Q: The target is the DUF2147 domain-containing protein from Shimia thalassica.

Target sequence: MKTALRSVAIAATILTAGLAQADILGTWRTEPSDGATLDVKIAACGDALCGHVVDVNGGADASLIGTQIIKGMTGSDAAGYSGGQIFAPDTGKWYRSKISRSGNNISVSGCVAGGLICRSQIWTTR

Starting antibody Fv, numbered sequentially along each chain: VH: EVQLVQSGGDLVQPGGSLRLSCAVSGFTISDYDMTWVRQAPGRGLEWVSLIAPGGNTVYADSVKGRFTISRDNSKNTLYLQMNSLRVEDTAVYYCARYTTLEPFAIEILYWGQGTLVTVSS VL: DIQMTQSPSALSASVGDRVTITCQASQDIGHILNWYQQKPGKAPKLLIYDADELQTGVPSRFSGGGSGTDFTFTISSLQPEDIATYYCHQNFDEVQTFGQGTKVELK

Folding the sequences together gives this model.
Amino acid sequence: MKTALRSVAIAATILTAGLAQADILGTWRTEPSDGATLDVKIAACGDALCGHVVDVNGGADASLIGTQIIKGMTGSDAAGYSGGQIFAPDTGKWYRSKISRSGNNISVSGCVAGGLICRSQIWTTR
Amino acid sequence: EVQLVQSGGDLVQPGGSLRLSCAVSGFTISDYDMTWVRQAPGRGLEWVSLIAPGGNTVYADSVKGRFTISRDNSKNTLYLQMNSLRVEDTAVYYCARYTTLEPFAIEILYWGQGTLVTVSS
Amino acid sequence: DIQMTQSPSALSASVGDRVTITCQASQDIGHILNWYQQKPGKAPKLLIYDADELQTGVPSRFSGGGSGTDFTFTISSLQPEDIATYYCHQNFDEVQTFGQGTKVELK
């Protein structure tokens, strides 16, 4: 019975994990560029979130699979995600990034000036 | 043609106030990030402040609480209100505009001519 | 604030020499690093943005490189008109910062 009470507390922790499941973890499809899209998996990496290309579509270069697109992101759905960087495969450069979630979409931005000045894309859940 | 024409530089005493102006032409000021950068005589460049199109502002720690960046969109003019001036605020002040540069850059490209502010007893 | 440390603070070189200036950021700024040229009595001029992109109208003898925390600026063959002070600049953070500058002079 005492062990069952701690199992009930673990079930309450599972409800908290369900709120954490509302985070941007998972696989997202980028906006099309000349018909091409990337599928990017966002996952935990240490104390931060990272993103890697897991698939390509619409004639996108398959050599991009495995490329890191996002590093060092932190935050939550409520506060937004920031502090990290996004990689632009077309330029080969890392930019400061913000991510915000709106329903089944995320707005993924490359930014300067600490996030005040951004260019954004909408990524959709896979 | 993009032009930034500055005015309002002066000699003021410590603790005084001064407002710098930067009249712009060739673009609508509210469409661009605008900035002030200063340079003390014989010294390097120091970024001072920025105002974004949406109106958000950022300040260097050295001027925060004393300086206010603003714009008047109807006059197409940027301002820097400087209060509680100190001797170390003596500098040439530049207004400048950011420009979107390919591929993903937004950087300072267009500069005013500079105006001297001297803070001295 | 992100500190930008340039090296050297001054140098002398002859026409035709290769000139290299370094800039170190106190944290990872990706590629958001710019180089400005300033001649006496003039406003600064953007030469290089995003670490290695040459601004329109800038001669190809100017180049940049690096990422993260360590950056370089190079003049492949110094010309008399390149005598100026050069600044690195980060626009990664809300509060932007310049390096202290490198004065380039003729021998």

A: All structures here are computed rather than measured, and every verdict on binding comes from assessing a predicted interface.

Q: What does the first round's mutation, VH P103K in CDR-H3, do?

A: It is predicted to leave binding about the same. Pro103 rests against target Thr91, and its backbone hydrogen-bonds to target Arg119. Lysine makes no lasting contact, suggesting that those interactions are dispensable. The starting sequence remains the working design.

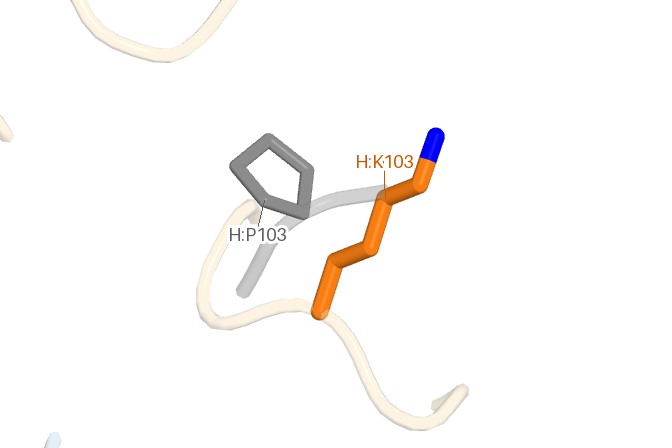
VH P103K, with no target residue close enough to draw; close-ups show old side chains gray, new ones orange and target residues blue. Only one of the repeated predictions is pictured each time, with dashes for its possible hydrogen bonds; a bond that most other predictions lack is treated as absent in the text.

Q: And VH P103L?

A: This is predicted to impair binding, so proline stays. Leucine gives up the same contacts and only grazes target Arg119. Since lysine loses them without penalty, the contacts don't explain the decline.

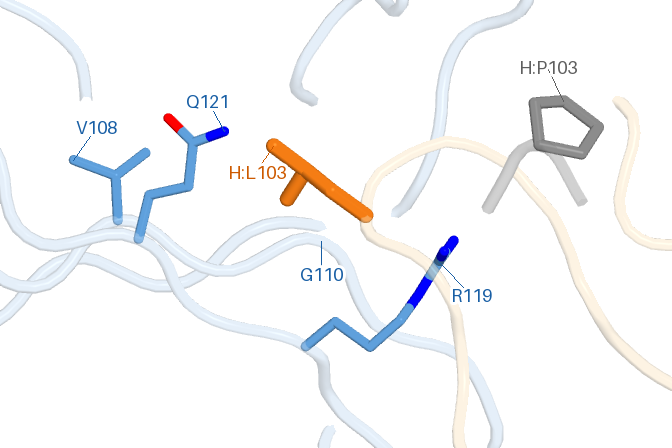
VH P103L with target Gly110, Arg119 and Gln121.

Q: What about the neighboring VH F104Y?

A: Tyrosine is predicted to boost binding and enters the working design. Both rings lie against target Tyr95, Gly110 and Arg119. The added hydroxyl may suit these partly polar surroundings, though no new hydrogen bond appears.

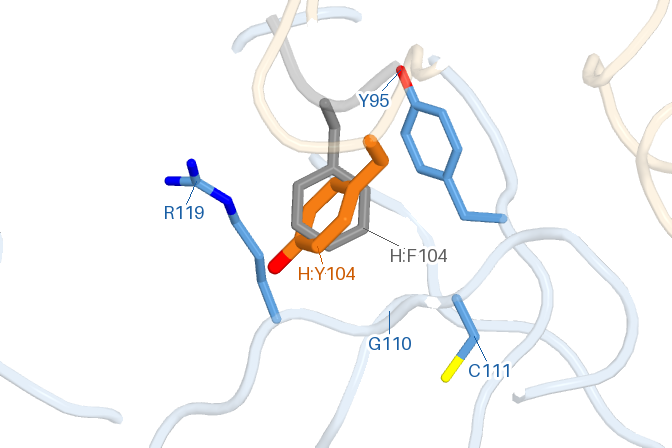
VH F104Y with target Tyr95, Gly110 and Arg119.

Q: How does VL D93N, in CDR-L3, fare?

A: It is predicted to diminish binding and is dropped. Aspartate's salt bridge with target Arg96 becomes a hydrogen bond, plausibly a poorer pairing for a neutral side chain of similar size.

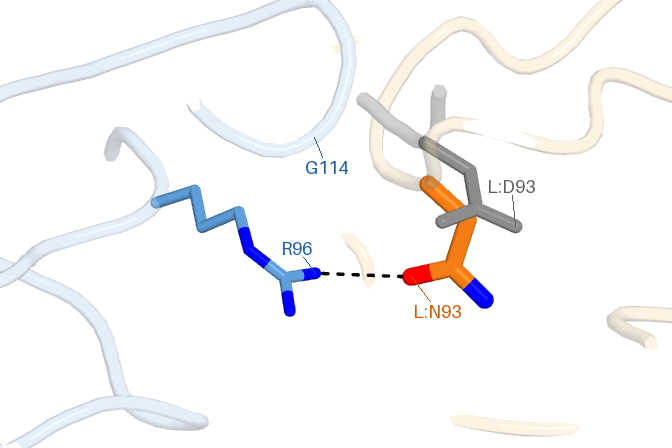
VL D93N with target Arg96 and Gly114.

Q: And VL D93S?

A: Serine is predicted to improve binding and is kept. It leaves target Arg96 and merely brushes Ala113 and Gly114, so that salt bridge is not essential. Elsewhere, VH Asp33 gains a salt bridge with target Arg119, and VH Leu50 meets target Leu116 and Ile117. VL Asp28 loses target Lys71 and Gln85, and VH Tyr104 loses target Arg119. The benefit may come from this wider resettling.

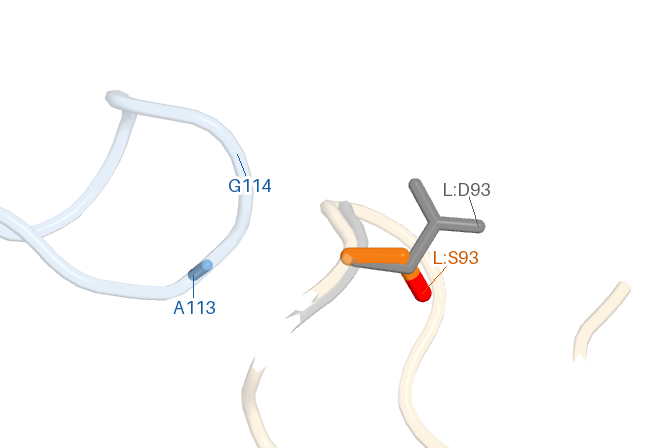
VL D93S with target Ala113 and Gly114.

Q: What happens with VH I106F, in CDR-H3?

A: The mutation is predicted to impair binding severely, so isoleucine stays. Ile106 sits against target Ile117, Cys118 and Arg119. Phenylalanine also reaches target Tyr95, Gly110, Cys111 and Val112, but VH Thr100 loses its hydrogen bond to target Arg119. Despite touching more, the ring may crowd the site.

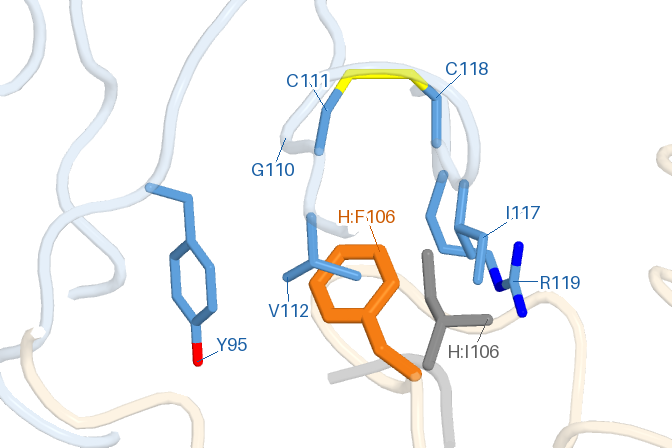
VH I106F with target Tyr95, Val112, Ile117, Cys118 and Arg119.

Q: What does VL F92L do in CDR-L3?

A: It is predicted to diminish binding sharply and is rejected. Phe92 forms a backbone-to-backbone hydrogen bond with target Gly114, whereas the leucine variant cannot be placed reliably on the target. Leucine has the same backbone groups, so perhaps the aromatic ring helps position the loop.

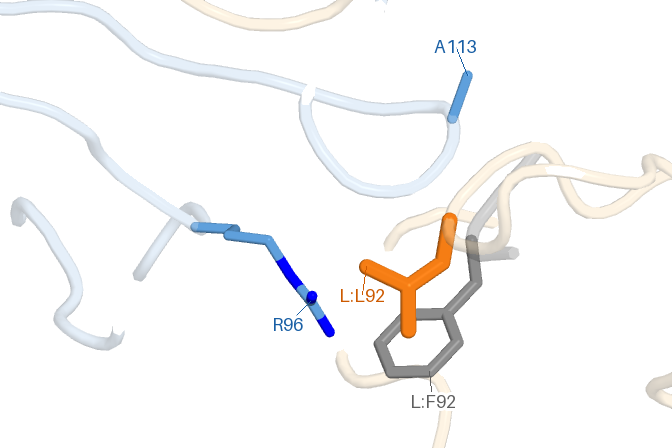
VL F92L with target Arg96 and Ala113.

Q: Next comes VH D33S/VL F92Y, in CDR-H1 and CDR-L3. What results?

A: Together they are predicted to boost binding, and both join the working design. VH Ser33 stays against target Ile117 but forfeits aspartate's salt bridge with Arg119. VL Tyr92 preserves a ring and the backbone bond to target Gly114. VH Leu50 loses target Ile117, and VH Thr100 its bond to target Arg119. The contacts don't explain the gain, and neither mutation can be credited alone.

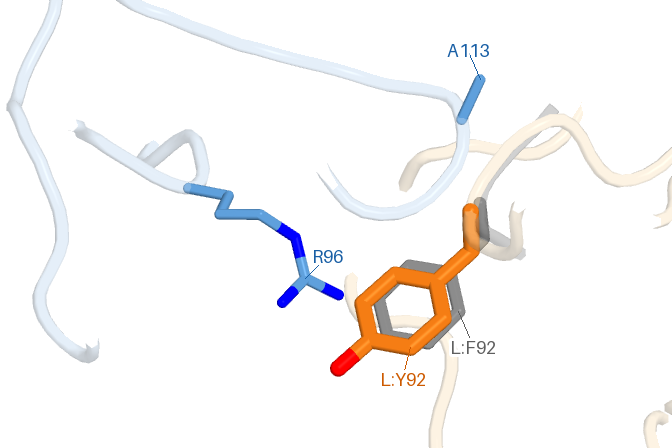
VL F92Y with target Arg96 and Ala113.

Q: How about VL S93R?

A: Predicted binding hardly changes, and serine is retained. Arginine likewise only skims target Ala113 and Gly114, so its long side chain probably finds little to do. VH Pro103 and Tyr104 pick up target Ala88 without evident benefit.

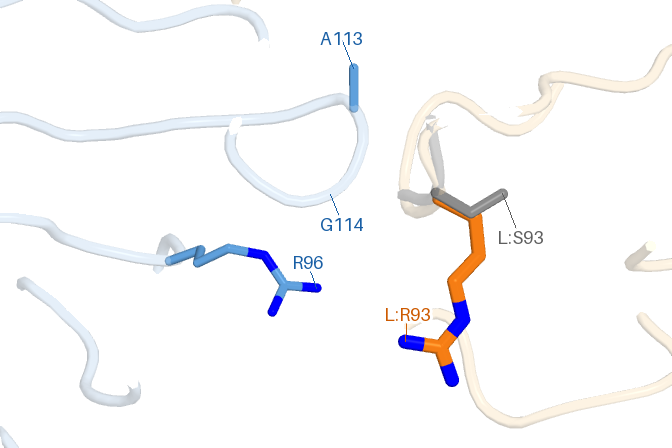
VL S93R with target Arg96, Ala113 and Gly114.

Q: What about VH Y98W/Y104T, both in CDR-H3?

A: The pair is predicted to impair binding and is discarded. Trp98 meets target Ile117 as tyrosine does. Tyr104 covers target Ile86, Tyr95, Ser109 and Gly110, while threonine only grazes Arg119. Losing that broad ring is a plausible cause, but tryptophan or shifts in neighboring contacts may contribute.

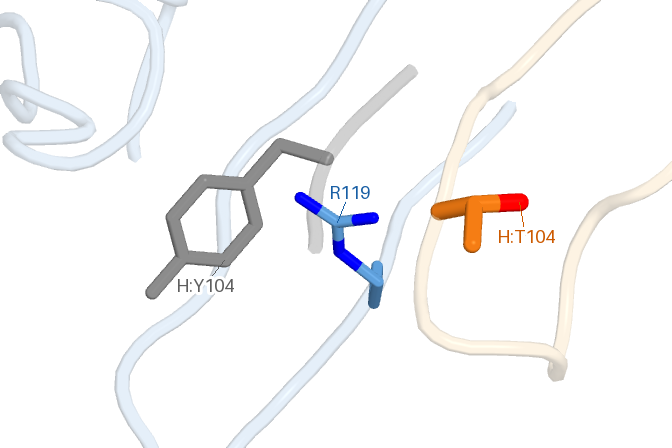
VH Y104T with target Arg119.

Q: And VH S33G?

A: Binding is predicted to hold roughly steady, so the working design keeps serine. Glycine retains only a faint touch on target Ile117. VH Ala52 and Pro53 gain target Leu116 and Ile117 respectively, while VH Val58 loses target Leu116 and VL His31 loses contacts with target Trp94 and Tyr95. These and other shifts may cancel out.

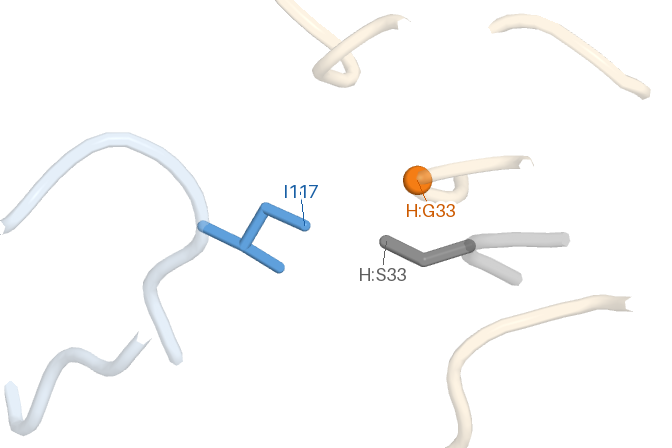
VH S33G with target Ile117.

Q: What does VH S33G/P103L do?

A: This combination is predicted to improve binding, and both mutations are adopted. Gly33 again eases off target Ile117, and VH Ala52 replaces Val58 against target Leu116. Where proline now only brushes target Arg119, Leu103 lies against Gln121. Glycine alone is neutral and leucine is unfavorable on the starting design, so leucine's value appears to depend on glycine, the intervening mutations, or both.

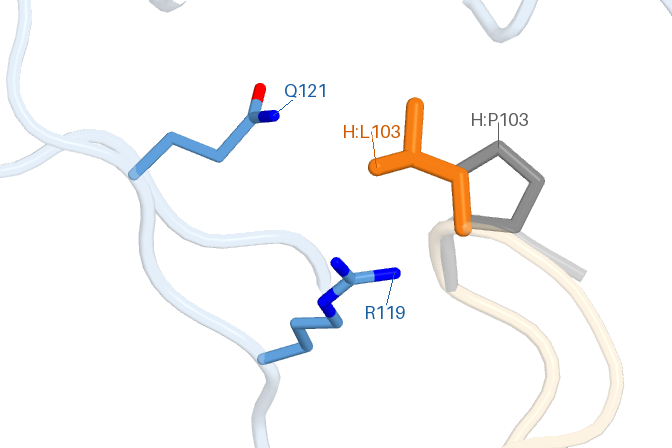
VH P103L with target Arg119 and Gln121.

Q: How does VH E102L fare in CDR-H3?

A: It is predicted to diminish binding greatly, and glutamate stays. Both residues make only glancing contact with target Thr91 and Arg119, which doesn't explain the drop. Glutamate might favor the loop's shape or complement the nearby positive charge.

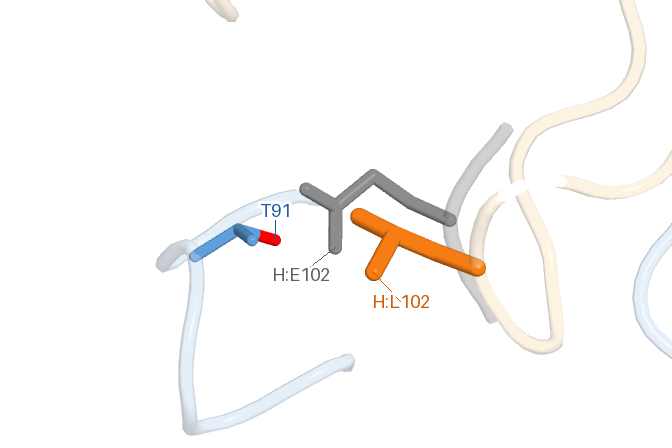
VH E102L with target Thr91.

Q: What about VH V58Y, in CDR-H2?

A: Tyrosine is predicted to impair binding markedly and is not kept. Valine scarcely reaches target Leu116. Tyrosine presses against it and VH Leu50 gains contact too, but VH Asn56 loses it. The larger ring may disturb the fit around that leucine.

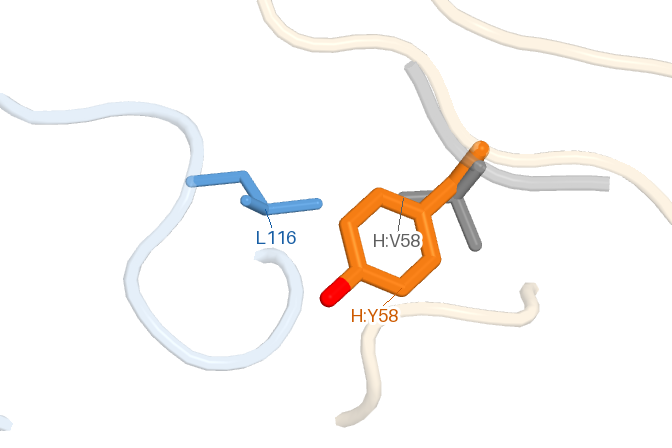
VH V58Y with target Leu116.

Q: And VH N56W/I106M, in CDR-H2 and CDR-H3?

A: The two are predicted to diminish binding steeply, so neither is carried forward. Trp56 contacts target Leu116 as asparagine does. Met106 keeps isoleucine's contacts and adds target Val112, while VL Glu94 loses target Gly114. Tryptophan's bulk or methionine's flexibility could be responsible; this round cannot separate them.

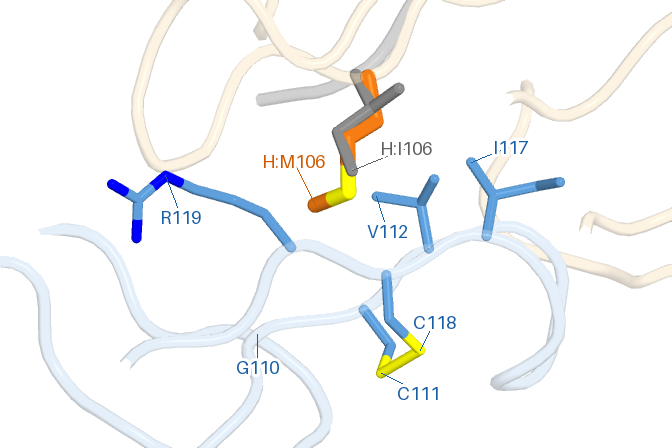
VH N56W/I106M, shown at Met106 with target Val112, Ile117, Cys118 and Arg119.

Q: Which design comes out best?

A: The one carrying VH D33G/P103L/F104Y and VL F92Y/D93S. It is predicted to bind far better than the start, with a confidently modelled interface.

Final sequence: VH: EVQLVQSGGDLVQPGGSLRLSCAVSGFTISDYGMTWVRQAPGRGLEWVSLIAPGGNTVYADSVKGRFTISRDNSKNTLYLQMNSLRVEDTAVYYCARYTTLELYAIEILYWGQGTLVTVSS VL: DIQMTQSPSALSASVGDRVTITCQASQDIGHILNWYQQKPGKAPKLLIYDADELQTGVPSRFSGGGSGTDFTFTISSLQPEDIATYYCHQNYSEVQTFGQGTKVELK

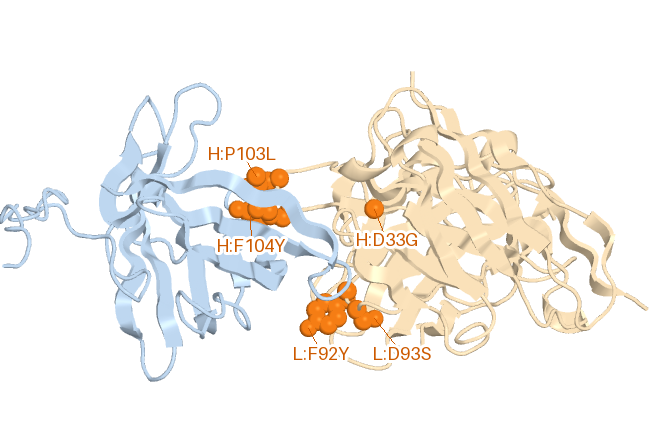
The whole final complex, with the target pale blue, the binder pale orange and side chains differing from the start as orange spheres.

Q: What does this target want from a binder?

A: The predictions favor close packing on its strands. VH104 suits an aromatic ring, preferably tyrosine, against target Ile86, Tyr95, Gly110 and Arg119. VH106 suits isoleucine beside target Ile117, Cys118 and Arg119. VH Tyr98 also covers target Ile117, and the compact VH Ala52 and Asn56 meet target Leu116. Leucine at VH103 is favored in the combination with glycine at VH33.

The modelled VL supplies polar anchors, though most are never varied. Its acidic Asp52 and Glu53 pair with target Lys93, Asp50 hydrogen-bonds to target Lys93 and Tyr95, and the backbones of VL Asn91 and Tyr92 bond to target Ala113 and Gly114. The predictions favor an aromatic at VL92, serine or arginine at VL93, and glutamate at VH102. They disfavor large rings at VH58 and VH106, leucine at VL92 or VH102, and asparagine at VL93. Extra contacts alone do not promise better predicted binding.